# Fitting a nanobody to a bacterial DUF2169 protein

The surface this nanobody covers on a bacterial DUF2169 domain-containing protein has two main parts. One is a strand near the N-terminus, whose backbone offers hydrogen bonds, with a histidine nearby. The other is a hydrophobic patch around a short helix.

Target sequence: MKITLTPVYMDAPLVLERAGDVLTLNGTAYDFTPLPEGATLPRAAVGCDWLASDVARVDGALQLTLILPHGGHAPPRTLFPAPVIDPPDGPVPLPPFSTSVPTPATEDDTDGN

Starting nanobody: EVQLVESGGGLVQPGRSLTLSCAASGFTSKFYAMGWYRQAPGKQRELVAAIDDDDTYSADSVKGRFTISRDNAKNSIYLQMNSLRPEDTALYYCALRVFVKRGGLYRSTLYWGQGTQVTVSS

In silico complex, binder last:
Amino acid sequence: MKITLTPVYMDAPLVLERAGDVLTLNGTAYDFTPLPEGATLPRAAVGCDWLASDVARVDGALQLTLILPHGGHAPPRTLFPAPVIDPPDGPVPLPPFSTSVPTPATEDDTDGN
Amino acid sequence: EVQLVESGGGLVQPGRSLTLSCAASGFTSKFYAMGWYRQAPGKQRELVAAIDDDDTYSADSVKGRFTISRDNAKNSIYLQMNSLRPEDTALYYCALRVFVKRGGLYRSTLYWGQGTQVTVSS
Repeated sequence: MKITLTPVYMDAPLVLERAGDVLTLNGTAYDFTPLPEGATLPRAAVGCDWLASDVARVDGALQLTLILPHGGHAPPRTLFPAPVIDPPDGPVPLPPFSTSVPTPATEDDTDGN
Repeated sequence: EVQLVESGGGLVQPGRSLTLSCAASGFTSKFYAMGWYRQAPGKQRELVAAIDDDDTYSADSVKGRFTISRDNAKNSIYLQMNSLRPEDTALYYCALRVFVKRGGLYRSTLYWGQGTQVTVSS
């Protein structure tokens, strides 16, 4: 399984879990077990808002691109993510959504430009 | 029409220093990040350093020797490479990720330079 990540600035983080050819994204399971070798499942047919590509099976392995959400204080390594290749079953580690650094309060005090 | 222009590569002896430069143009968004990747023969391209505003990242293999910096006025980044070793020999690529608002979200596109060769040899 190869999961490519494309960063998107947005409010909500992603929790990703794997069980074989089943991916669970924020608690919703998507089962790709029926996808045959050499076939492609169109993104629209999956109906997953986190999916940024069609899903293909190439040499027995799923290939897909997921949105990698990040906040305003994401570390630079989140903006240049490596693909996730053959992750074990269970929780899939993703680059951090944000750092632990507190957000400066001055951003809410700016009324304009 | 996004362009990344790299320079500063060359042949140097071990223990010497080089500075790589990358100038980015052809985009209008103020929401972007830049970095340096490298690819040695027969190896995968790896992230070496990245910068977003004043936050920096360096790979463990180069930490303490390589420093990334940015000139905001010129949309340029630099990689100061000190104490160079033969294992630093690679093609070094500038990378740019630009965020543009599309469909209510800030989506991003990754751009690559052509690369500049760094060779560290006795």

All structures and shifts in binding here come from computation, not measurement. Numbering runs sequentially along each chain rather than by an antibody scheme, and residues belong to the nanobody unless marked as the target's.

Initially, Phe31 of CDR1 and much of CDR3 lie against target strand residues Pro7, Val8 and Tyr9. All three CDRs, with framework residues Tyr37 and Leu47, surround target Pro76, Leu79 and Phe80. Each mutant is made from, and compared with, the best design so far, called the reference.

## Around the helix and along the strand

What does Phe31→Val + Ala33→Leu + Asp55→Trp do to the starting design? It brings a large predicted loss. The original residues touch target Tyr9, Leu79 and Phe80, and Pro76, respectively. The mutant cannot be placed reliably on the target, so its contacts are unknown.

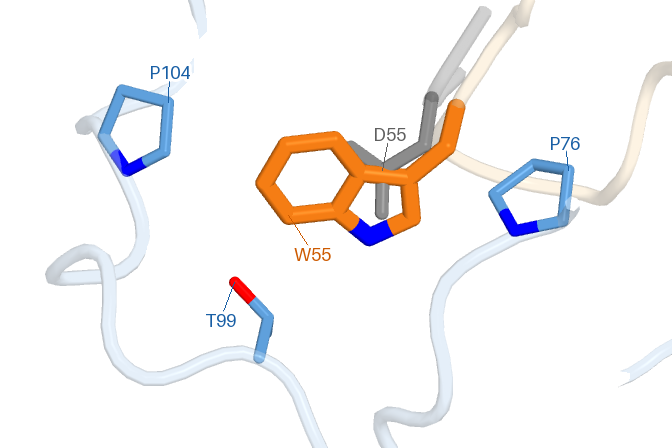
Asp55→Trp is shown with the old side chain in gray, the new in orange, and target Pro76, Thr99 and Pro104 in blue. Dashes in these pictures mark polar contacts in a single prediction; a bond that most other predictions lack is treated as absent in the text.

How do the aromatic rings of Gly35→Phe + Tyr57→Trp + Leu105→Tyr fare? They are predicted to diminish binding greatly. Gly35 grazes target Phe80, Tyr57 meets target Arg77, and Leu105 meets target Val8. Every replacement is larger, so crowding is plausible, but no dependable complex emerges to show it.

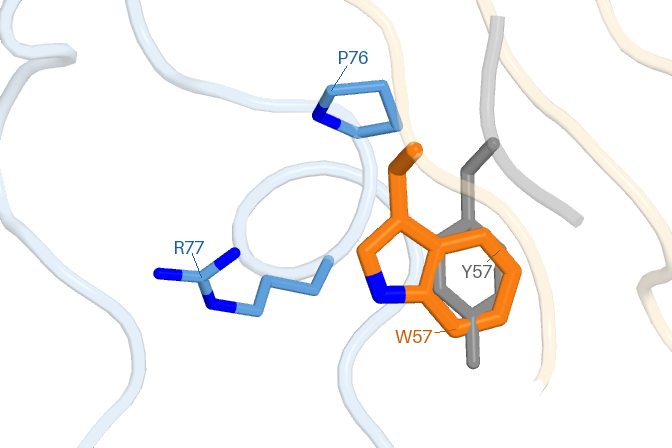
Tyr57→Trp appears beside target Pro76 and Arg77.

What about Ala33→Tyr + Arg107→Tyr? This mutant is a better predicted binder and becomes the reference. Tyr33 meets target Leu79 and Phe80 as alanine does, but offers a broad ring. Tyr107 rests on target Val8, which arginine only brushes, and Leu105 now reaches target Met10. Fuller hydrophobic contact at either site may explain the gain.

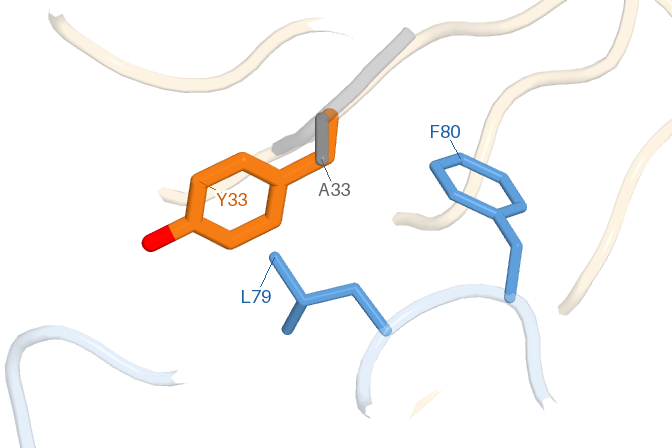
Ala33→Tyr is drawn with target Leu79 and Phe80.

## CDR1 and CDR2 alongside the CDR3 loop

Where does Lys30→Arg + Asp53→Gly + Phe99→Tyr lead? To a predicted gain, and all three changes are kept. Tyr99 retains target Pro7, Val8 and His70, trades target Leu79 for Tyr9, and adds a hydrogen bond to that histidine. Arg30 just grazes target Asn113, and position 53 has no lasting contact before or after. The new hydroxyl is a likely contributor, though it is not tested alone.

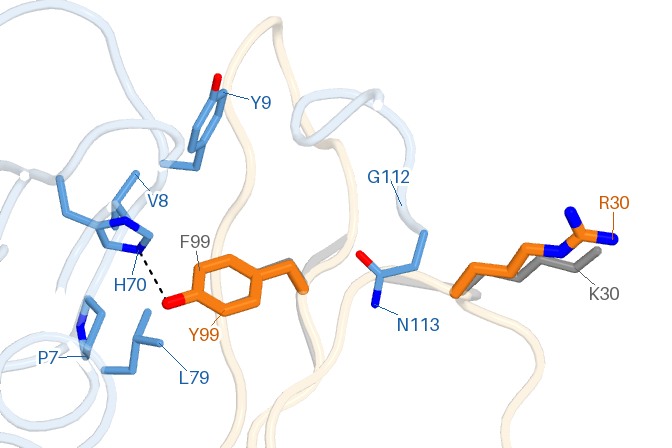
Phe99→Tyr and Lys30→Arg appear with target residues including Tyr9, His70 and Asn113.

How does binding respond to Phe31→Gln + Tyr33→Phe + Met34→Val? The mutant is a much poorer predicted binder. Gln31 gives up target Tyr9, and Leu105 loses target Met10. Phe33 keeps tyrosine's partners, while position 34 stays marginal. Losing the ring contact at position 31 is the most visible candidate cause.

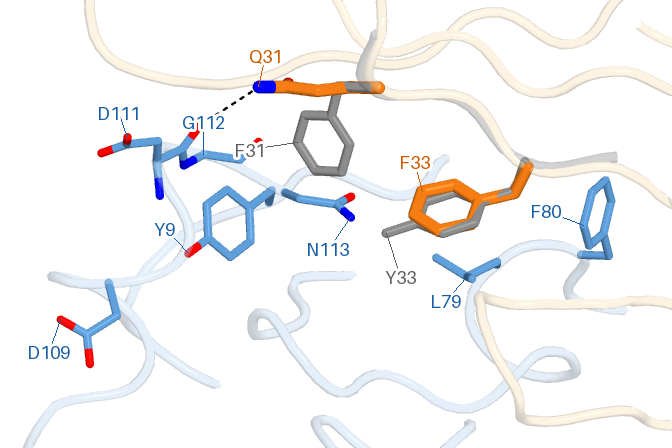
Tyr33→Phe and Phe31→Gln are shown with target residues including Tyr9, Leu79 and Phe80.

What follows from Arg30→Leu + Asp52→Met + Tyr57→Lys? Predicted binding falls steeply. Met52 adds target Pro76 to its contact with target Leu79, Lys57 stays on that proline, and Leu30 holds nothing steadily. Elsewhere, Ser108 gains a backbone bond to target Pro7, but Arg97 and Leu110 both leave target Phe80, which may outweigh the additions.

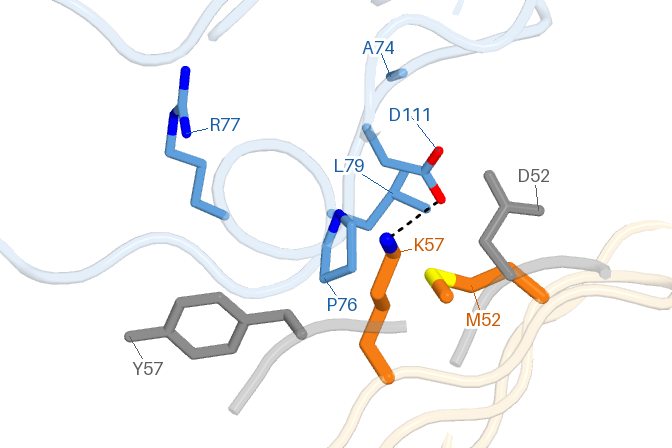
Asp52→Met and Tyr57→Lys appear with target residues including Pro76, Arg77 and Leu79.

And replacing three tyrosines, as in Tyr32→Ser + Tyr99→Ser + Tyr106→Leu? The predicted loss is large. In the reference, Tyr32 skims target Asn113, Tyr99 bonds to target His70, and Tyr106 lies against target Tyr9 while pairing with its backbone. Smaller side chains may undermine this hold, although the mutant yields no trustworthy arrangement.

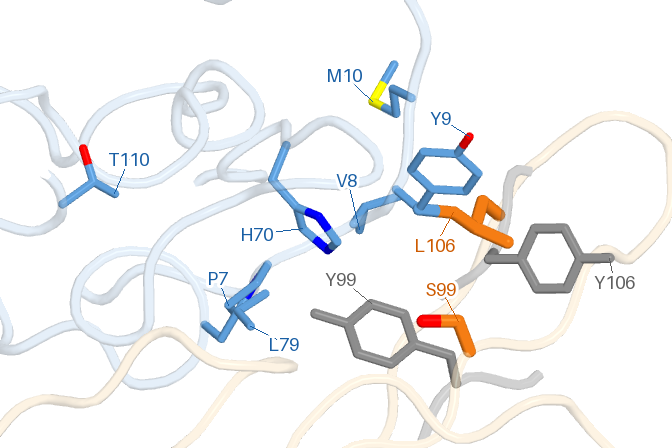
Tyr106→Leu and Tyr99→Ser are drawn with target residues including Pro7, Tyr9 and His70.

What comes of Arg30→Lys + Phe31→Ile + Tyr107→Phe? A poorer predicted binder results. Phe107 still covers target Val8 and Asp52 picks up target Pro76, but Lys30 has no stable partner and Ile31 misses target Tyr9. This suggests that hydrophobicity alone is not enough at position 31.

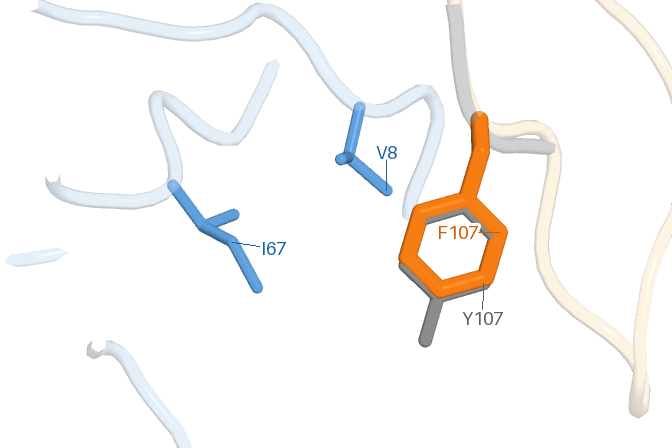
Tyr107→Phe is shown beside target Val8 and Ile67.

## The residues facing target Phe80 and Pro7

How does Tyr33→Thr + Leu110→Tyr turn out? It is predicted to diminish binding sharply. Both original residues touch target Phe80, and Tyr33 also meets target Leu79. Shrinking one while enlarging the other may spoil the fit, but the modelled placement is too uncertain to tell.

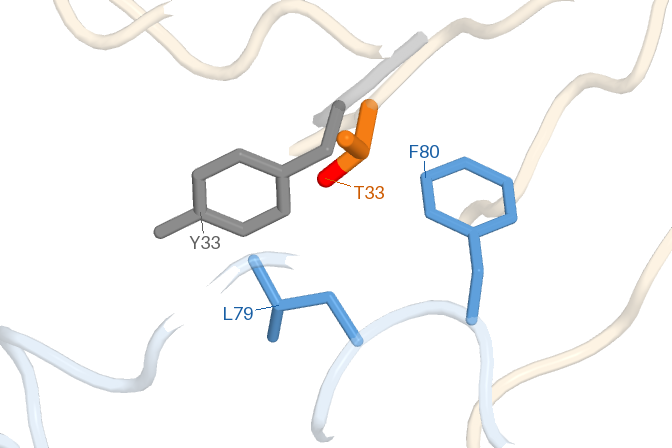
Tyr33→Thr appears with target Leu79 and Phe80.

What is the effect of Phe31→Arg + Arg97→Ser + Leu105→Val? It is a heavy predicted loss. Ser97 keeps target Phe80 but loses target Pro7 and the hydrogen bond to the target Leu79 backbone. Val105 scarcely reaches target Val8 and Met10. Arg31 keeps target Tyr9 and bonds to the target Asp108 backbone, and Ser108 engages target Pro7 more closely, apparently without making up for the shortened side chains.

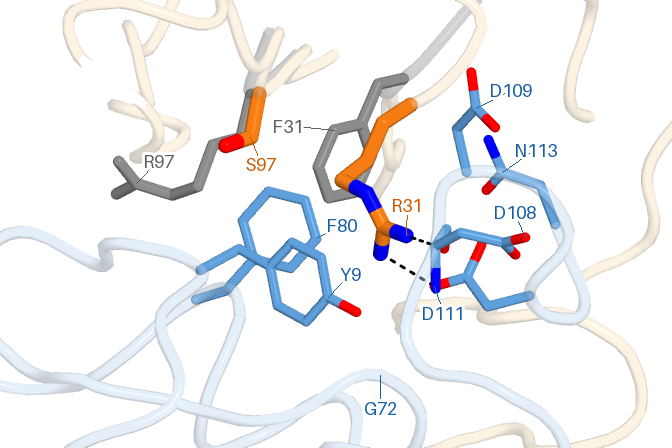
Phe31→Arg and Arg97→Ser are drawn with target residues including Tyr9, Phe80 and Asp108.

What if Arg30→Lys + Tyr33→Ala + Tyr99→Phe restores three starting residues? The result is a far poorer predicted binder. Phe99 returns to target Leu79, giving up target Val8, Tyr9 and the bond to His70. Positions 30 and 33 keep their partners, although alanine offers less surface, and Tyr57 leaves target Pro76. The missing tyrosines are the likely cause.

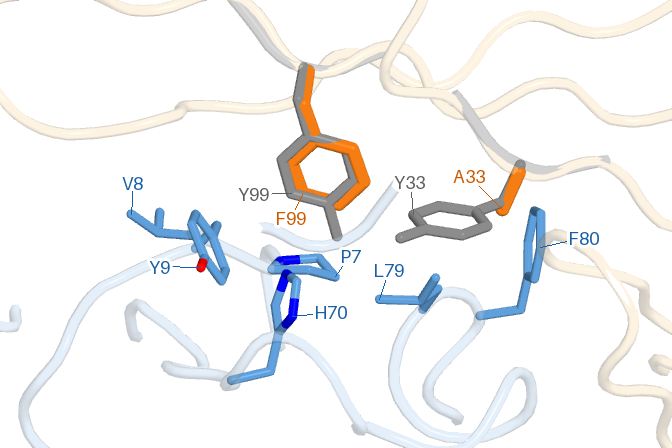
Tyr99→Phe and Tyr33→Ala appear with target residues including His70, Leu79 and Phe80.

How does the strand receive Tyr106→Ile + Ser108→Arg? Predicted binding drops greatly, and no reliable complex is found. Tyr106 and Ser108 bond to the target backbone at Tyr9 and Pro7, respectively. A long arginine may not fit where serine does, and isoleucine lacks the ring that meets target Tyr9.

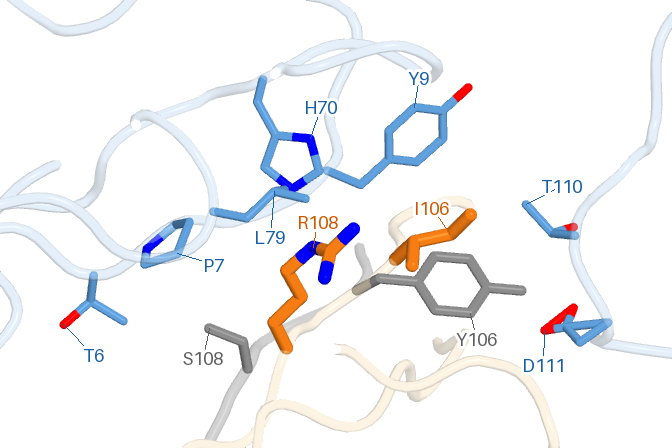
Ser108→Arg and Tyr106→Ile are shown with target residues including Thr6, Pro7 and Tyr9.

## CDR2 at the helix, with the neighboring loops

What happens with Asp52→Trp + Tyr107→Arg? The pair gives a large predicted loss. Trp52 touches target Pro76 instead of Leu79, Arg107 only skims target Val8 and its surroundings, and Leu105 loses target Met10. A looser hold on both surfaces may be responsible.

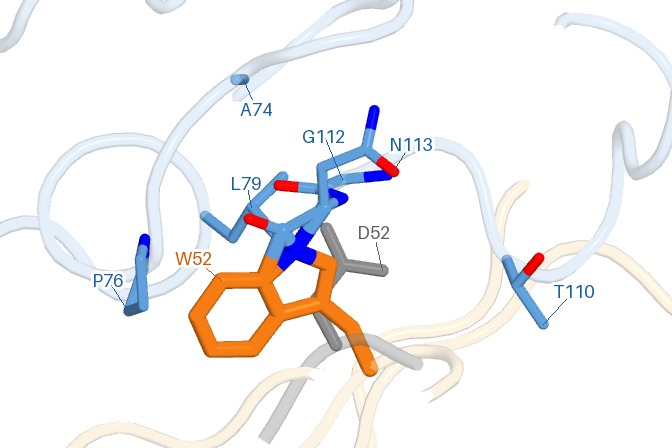
Asp52→Trp is drawn with target residues including Ala74, Pro76 and Leu79.

Which way does Tyr32→Pro + Tyr33→Arg + Asp52→Thr go? It is predicted to diminish binding. Arg33 still meets target Leu79 and Phe80, and Thr52 adds target Pro76. However, the nanobody settles differently, Phe31 parts from target Tyr9, and position 32 loses its faint contact. Proline restricts the backbone and may reshape CDR1.

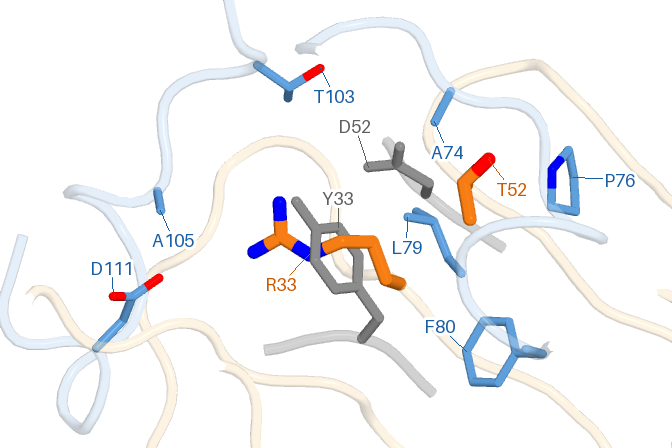
Tyr33→Arg and Asp52→Thr appear with target residues including Pro76, Leu79 and Phe80.

What of Asp52→Thr + Thr56→Gln + Leu105→Met? These changes are predicted to boost binding and form the new reference. Thr52 spans target Pro76 and Leu79, where aspartate meets only the leucine, and an uncharged side chain plausibly suits this patch. Met105 keeps target Met10 but releases Val8, while position 56 still lacks a regular partner. No single change can be credited.

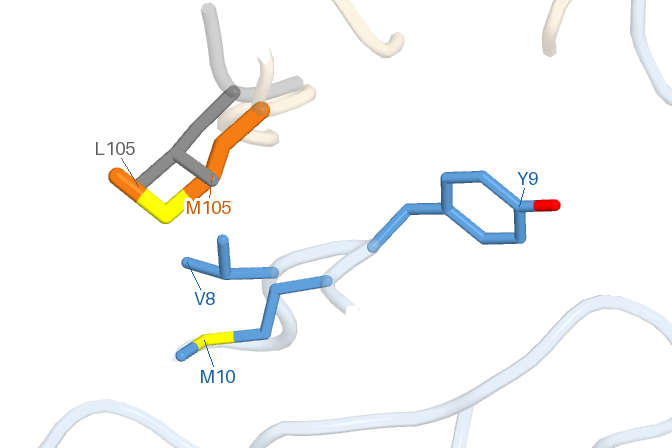
Leu105→Met is shown with target Val8, Tyr9 and Met10.

How does this reference take Tyr33→Ala + Tyr99→Phe? It becomes a much poorer predicted binder, so neither change is kept. Ala33 retains its partners, while Phe99 again trades target Val8, Tyr9 and the His70 bond for target Leu79. With position 30 untouched, the loss belongs to this pair, though their shares are unknown.

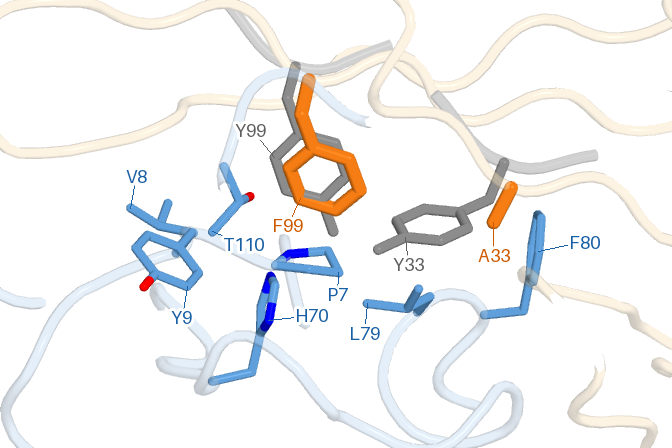
Tyr99→Phe and Tyr33→Ala are drawn with target residues including Tyr9, His70 and Phe80.

And Tyr33→Ala + Thr52→Tyr + Tyr99→Phe? The predicted loss is again large. Tyr52 touches target Pro76 and Leu79 as threonine does, and Ala50 gains that proline, but Phe99 still lacks the bond to target His70. A ring at position 52 apparently cannot replace the two tyrosines.

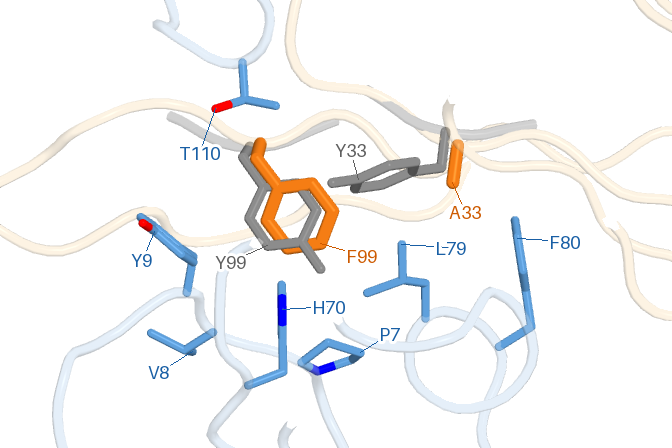
Tyr99→Phe and Tyr33→Ala are shown with target residues including Pro7, His70 and Leu79.

## The whole interface

The best design carries Lys30→Arg + Ala33→Tyr + Asp52→Thr + Asp53→Gly + Thr56→Gln + Phe99→Tyr + Leu105→Met + Arg107→Tyr. It is a far better predicted binder than the start, with a confidently modelled interface in which Gly53 and framework Arg70 also bond to the backbone of target Asn113.

Final sequence: EVQLVESGGGLVQPGRSLTLSCAASGFTSRFYYMGWYRQAPGKQRELVAAITGDDQYSADSVKGRFTISRDNAKNSIYLQMNSLRPEDTALYYCALRVYVKRGGMYYSTLYWGQGTQVTVSS

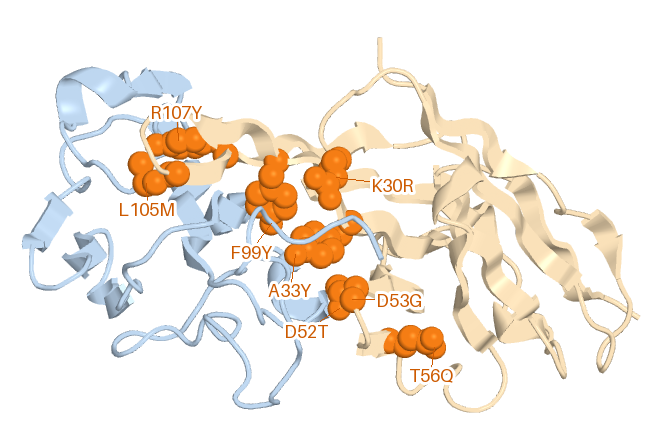
The final complex shows the target in pale blue and the nanobody in pale orange, with side chains that differ from the start as orange spheres.

At the helix, the predictions favor broad cover of target Leu79 and Phe80 by Tyr33, with Tyr37, Leu47 and Leu110 around the phenylalanine. They also favor a small, uncharged Thr52 near target Pro76 and a long Arg97 that reaches the target backbone. Along the strand, they favor rings at positions 31, 106 and 107, a Tyr99 able to bond to target His70, leucine or methionine at 105, and a small hydrogen-bonding Ser108.

Because the changes come in groups, these preferences are inferences. The predictions weigh against stripping rings from the strand contacts, shortening Arg97, or adding bulk at positions 35, 108 and 110.